Designing a nanobody against a bacterial cupin

The surface the nanobody covers lies near the N-terminus of a bacterial cupin type-2 domain-containing protein. It combines loops, a short helix and a strand, and mixes hydrophobic side chains with a few charged ones.

Target sequence: MPHVFTAAHAARLPSMSGRISVDIFRHGSLDVRWYAPFGMDNQTPHDRDEVYVVASGEGHFRCEGELTPCRAGDLIFAPAGSEHRFEDFSADFGAWMILCGPKGGEAP

Starting nanobody: QVQLVETGGGLVQPGGSLRLSCTASGFSFSSFLMTWYRQAPGKQRELVAVINVSGGSTNYTDSVRGRFTISRDNTKNMVYLQMNSLKPEDTAVYYCNVFDNDSWGQGTQVTVSS

Predicted starting complex, target first:
Amino acid sequence: MPHVFTAAHAARLPSMSGRISVDIFRHGSLDVRWYAPFGMDNQTPHDRDEVYVVASGEGHFRCEGELTPCRAGDLIFAPAGSEHRFEDFSADFGAWMILCGPKGGEAP
Amino acid sequence: QVQLVETGGGLVQPGGSLRLSCTASGFSFSSFLMTWYRQAPGKQRELVAVINVSGGSTNYTDSVRGRFTISRDNTKNMVYLQMNSLKPEDTAVYYCNVFDNDSWGQGTQVTVSS
């Protein structure tokens, strides 16, 4: 089973038609994708909690109206059902996108 | 250990068709994105096609778009590449792989020649 997934390799994968992320692997509730937006980020809320880990570039993360700058090395949490998107991102922006946990999110 | 076995290559005339098959083992096949690559003599290995975990989304390098079709059968742990309208520039050894795996199969030779 592959154990190490490199951002350099993920960045060379072609975008899927009509999608801004590429499904990498699933394991139980764990769903790992590579997120490399272009143009406008038109994603819709997911029904599970999700984490982004920015691997390259920089941008801004908007969640429930709040806009926060982010860059490579940053970890970002988006609760299940939240409205969120990346804005004003660099051309080399790429992030691991991890969905996990129950439908509707974890209780605090 | 990931094991990948490619079959279905051969010699074909321009305009012909071939269907490549890849049998995968040593990992949970249905959980991972799968790819086809090719390597022509003296060139670097290049990505040809990609298919997501469910088989619902695909993409292709521009030189094969509209001619090649990637598909998978998660019940048989197989990924396929249907190659139509073959051209001499498609001549290469073709490899399947699971994302970010550094072990390759032997590949299958495709030769397009009149």

On the target, H9 and A10 are helical, V22 to H27 form the strand, and the rest of the site lies in loops. Numbering runs sequentially along each chain and follows no antibody scheme. All structures and binding changes here are computed, not measured. Each step makes one mutation in the running best, which is initially the starting nanobody.

1. Problem: Were the binder to carry G26R in CDR1, how would it fare? Solution: Likely on par with the start, which remains the running best. Neither version is reliably placed on the target, so there are no contacts to compare.

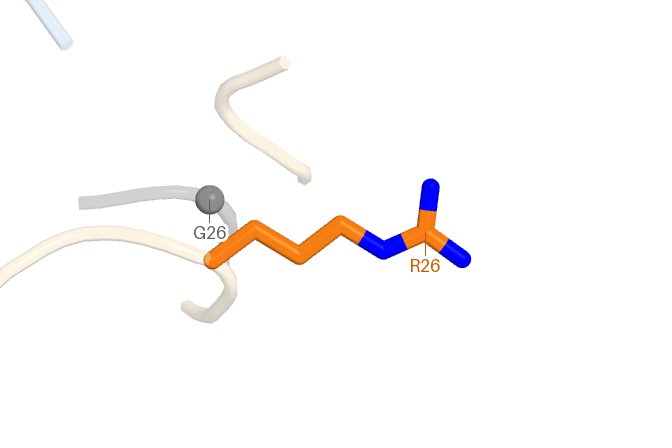
G26R is shown with no target residue in range; close-ups draw the old side chain gray, the new one orange and target residues blue. Here and below, any dashes link polar atoms that lie close in one sampled model; the text counts only contacts that most of the models share.

2. Problem: What happens to binding with N52L in CDR2? Solution: Predicted binding decreases, and the mutation is dropped. The binder's position is uncertain before and after, so contacts cannot say why.

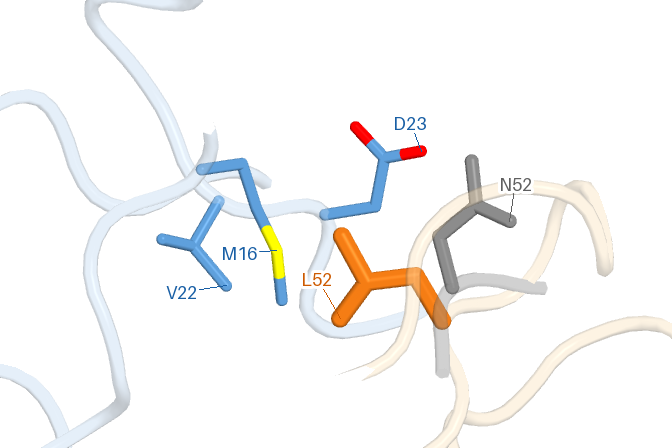
N52L is shown with target M16, V22 and D23.

3. Problem: Which way does affinity move with S31D in CDR1? Solution: Upward, in the prediction, making this the running best. The binder now settles into a defined position, where D31 rests against target R26 and their backbones form a hydrogen bond. A negative charge plausibly suits the neighbouring arginine.

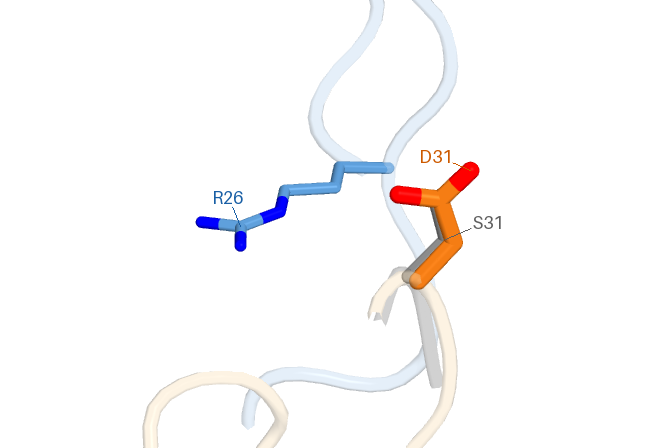
S31D is shown with target R26.

4. Problem: How would the binder fare with I51R in CDR2? Solution: Likely worse than the running best, so I51 stays. The isoleucine only grazes target M16, yet arginine leaves the docking uncertain. This position usually faces a nanobody's core, where a charge may be disruptive.

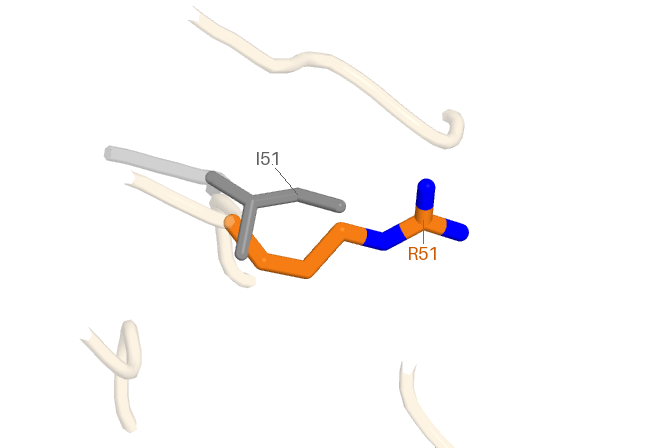
I51R is shown with no target residue near enough to draw.

5. Problem: What does L33R in CDR1 do to binding? Solution: Predicted binding falls sharply, and leucine is kept. L33 shares a backbone hydrogen bond with target I24, whereas the mutant has no dependable placement. A long, charged side chain may fit poorly beside this largely hydrophobic stretch.

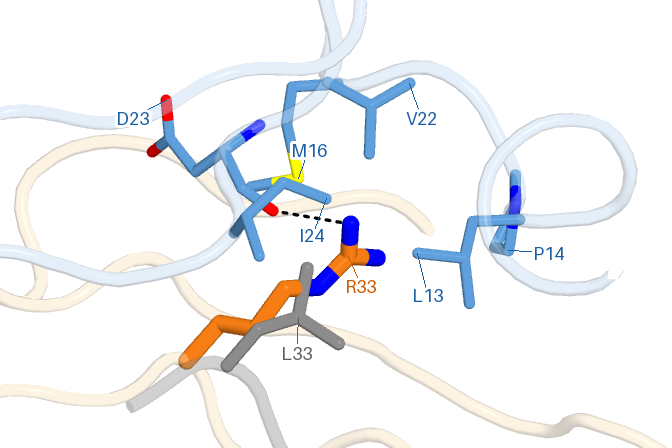
L33R is shown with target L13, P14, M16 and V22 to I24.

6. Problem: Where does affinity go with S30L in CDR1? Solution: Downward, as modelled, so serine remains. Its light contact with target R26 gives way to an unsettled complex, a loss that so faint a contact does not readily explain.

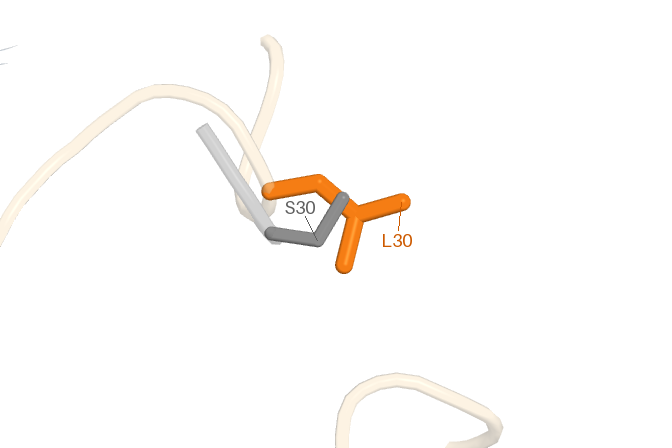
S30L is shown with no target residue in range.

7. Problem: Were the binder to carry L33F in CDR1, how would it compare? Solution: Likely far worse than the running best, which stands. The backbone pairing with target I24 is no longer reliably modelled. Since phenylalanine is hydrophobic and still fares badly, bulk may be the problem it shares with arginine.

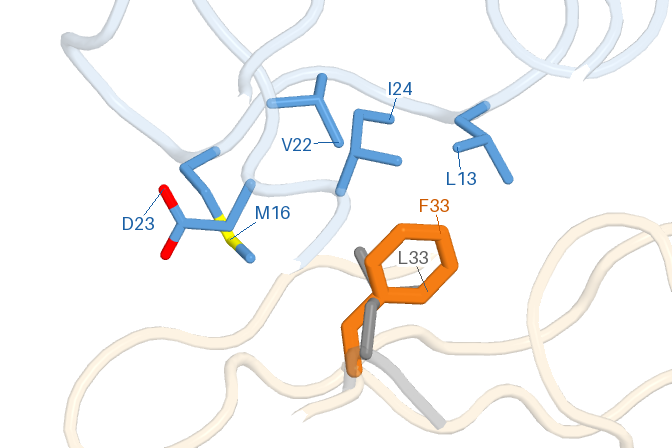
L33F is shown with target L13, M16 and V22 to I24.

8. Problem: What happens to binding with D31Y in CDR1? Solution: It is predicted to decrease, and D31 is retained. Aspartate lies against target R26, but with tyrosine no clear arrangement emerges. Either the lost charge or the large ring could be responsible.

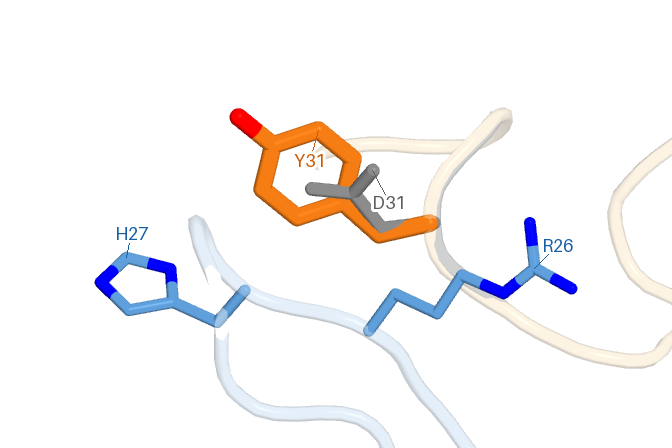
D31Y is shown with target R26 and H27.

9. Problem: Which way does affinity move with N101H in CDR3? Solution: Predicted affinity stays about level, so the mutation is not adopted. Both side chains merely brush target P2. Binder F32 gains a contact with that proline, without evident benefit.

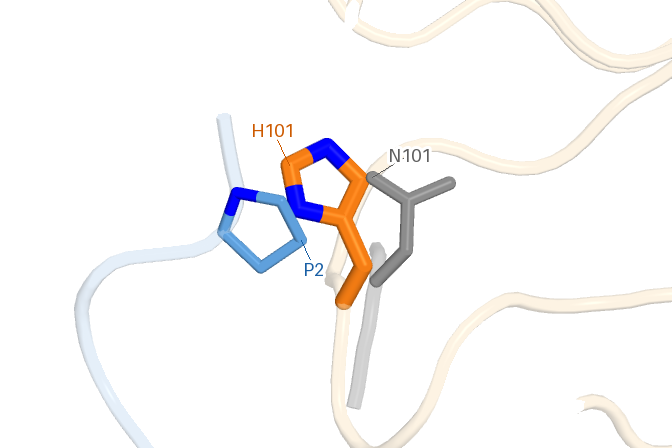
N101H is shown with target P2.

10. Problem: How would the binder fare with F99Y in CDR3? Solution: Likely worse, leaving the running best unchanged. F99 nestles among target F5, H9, A10, L13 and I24, while the tyrosine version has no trustworthy fit. The added hydroxyl is probably costly to bury in this mostly nonpolar pocket.

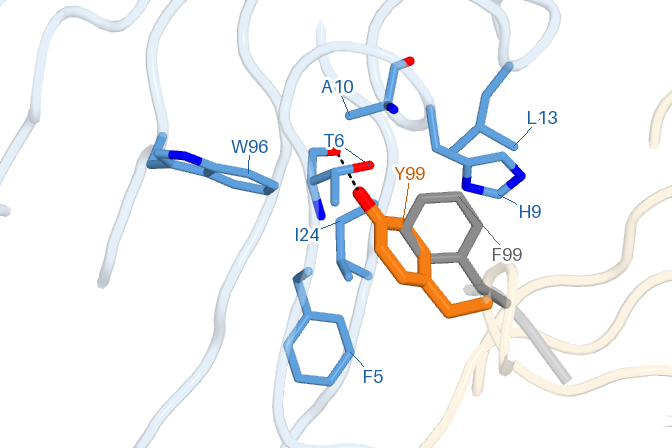
F99Y is shown with target F5, T6, H9, A10, L13, I24 and W96.

11. Problem: What does D100Y in CDR3 do to binding? Solution: Computed binding weakens, so D100 stays. Aspartate touches target F5 and H9 and hydrogen-bonds to H9 and the T6 backbone. Tyrosine leaves the placement in doubt, perhaps because it cannot reproduce those short polar links.

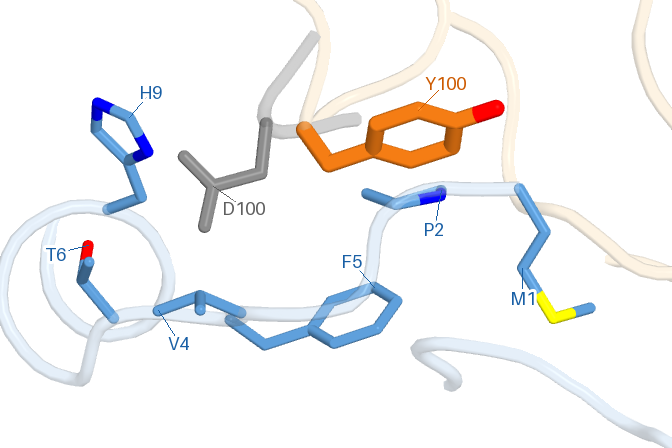
D100Y is shown with target M1, P2, V4, F5, T6 and H9.

12. Problem: Where does affinity go with V53A in CDR2? Solution: Strongly upward in the prediction, and this becomes the running best. Alanine, like valine, contacts target R26. The gains are hydrogen bonds elsewhere: binder D31 to target H27, binder D100 to target T6, and one between the backbones of binder T58 and target S17. The smaller side chain may let all three loops seat more closely.

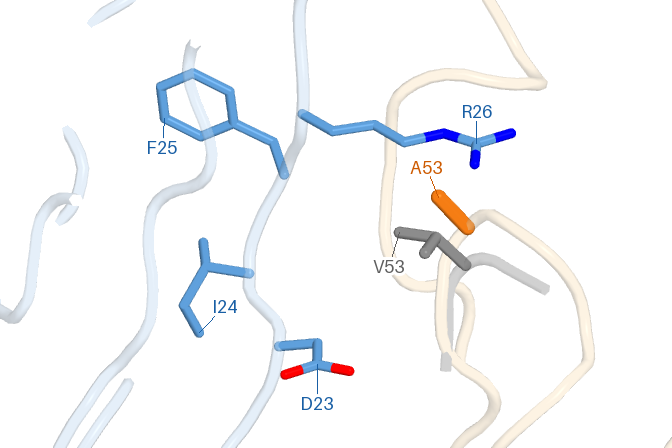
V53A is shown with target D23, I24, F25 and R26.

13. Problem: Were the current running best to carry G26R in CDR1, how would it fare? Solution: Likely about the same, so glycine is kept. Neither residue makes a lasting contact with the target, suggesting that this position lies outside the interface.

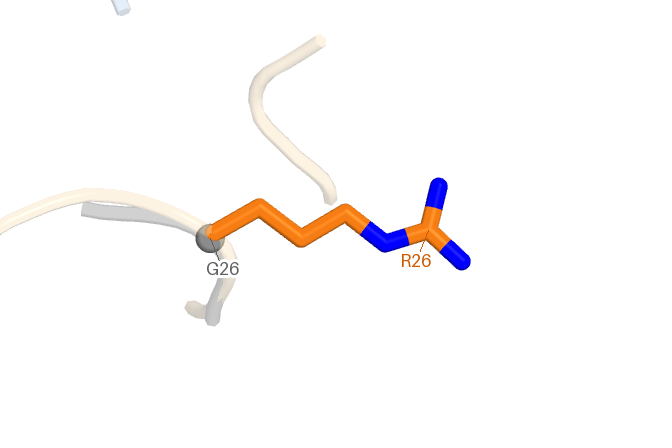
G26R is shown with no target residue close enough to include.

14. Problem: What happens to binding with D31V in CDR1? Solution: Predicted binding drops steeply, and the mutation is discarded. D31 engages target R26 and hydrogen-bonds to target H27, whereas the valine version finds no definite position. Valine offers neither charge nor a side-chain hydrogen bond, which may explain the loss.

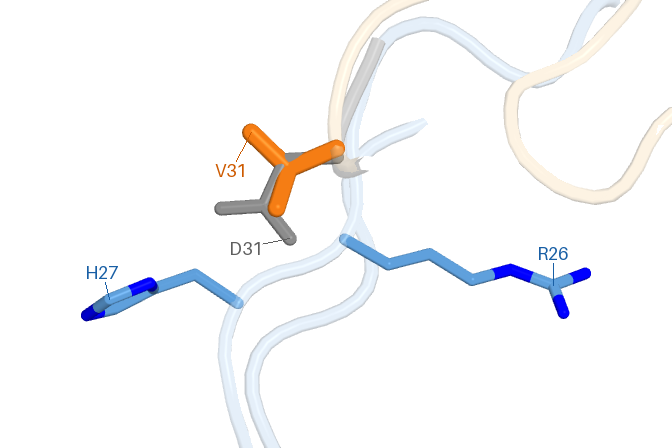
D31V is shown with target R26 and H27.

15. Problem: Which way does affinity move with A53I in CDR2? Solution: Far downward, as computed, so alanine stays. Isoleucine reaches target D23 and F25 as well as R26, and binder F32 meets target P2. However, the hydrogen bonds from binder D31 to target H27 and from binder N52 to target D23 vanish, as does the contact of binder L47 with target P14. Bulk here seems to add local packing at the expense of the wider fit.

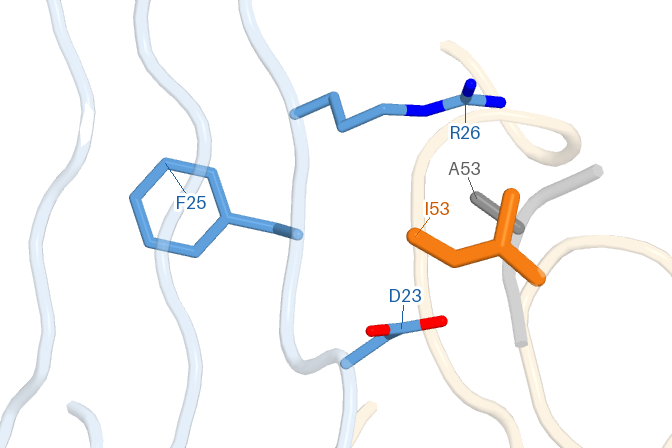
A53I is shown with target D23, F25 and R26.

16. Problem: How would the binder fare with N59Q in CDR2? Solution: Likely much worse than the running best, which keeps N59. Asparagine lies against target P14 and S17 and hydrogen-bonds to the S15 backbone. With glutamine the docking becomes uncertain, possibly because an extra methylene carries the amide past its partner.

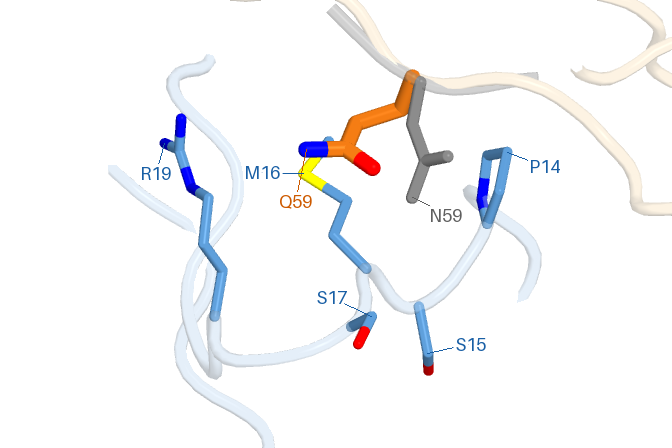
N59Q is shown with target P14 to S17 and R19.

17. Problem: What does V50L in CDR2 do to binding? Solution: Predicted binding increases, and the mutation is kept. Leucine preserves valine's contacts with target P14 and M16 and adds L13, probably filling this hydrophobic patch more fully. Binder L33 trades packing against target D23 for V22, while binder N59 loses touch with target P14.

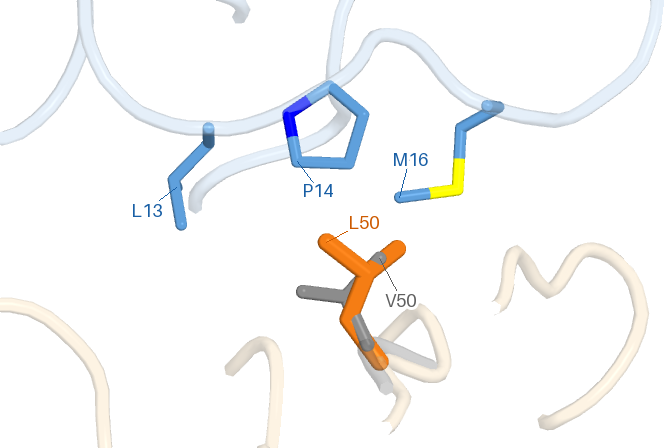
V50L is shown with target L13, P14 and M16.

The overall best design combines S31D, V50L and V53A. It is predicted to bind far better than the start, with a confidently modelled interface.

Final nanobody: QVQLVETGGGLVQPGGSLRLSCTASGFSFSDFLMTWYRQAPGKQRELVALINASGGSTNYTDSVRGRFTISRDNTKNMVYLQMNSLKPEDTAVYYCNVFDNDSWGQGTQVTVSS

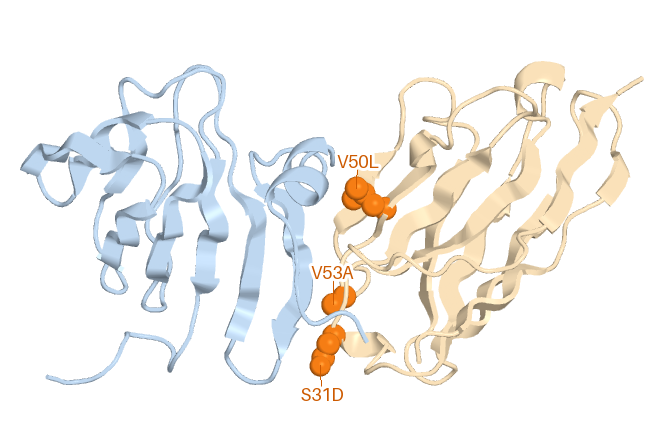
The final complex shows the target in pale blue, the binder in pale orange and the side chains changed by S31D, V50L and V53A as orange spheres.

Along the target's strand, the predictions favor backbone hydrogen bonds from binder positions 31 and 33. Aspartate suits 31, beside target R26 and H27, better than serine, tyrosine or valine, and leucine suits 33 better than the larger residues tried. Nearby, they favor a small alanine at binder position 53 and asparagine at 52, which hydrogen-bonds to target D23.

Over the target's loop from L13 to S17, they favor leucine at binder position 50 and the short amide of N59, supported by the T58 backbone. Around the target's helix, they favor the nonpolar ring of binder F99 and the hydrogen bonds of D100. They weigh against added bulk at binder positions 33, 53 and 59, tyrosine at 99 or 100, arginine at 51, and leucine at 30 or 52.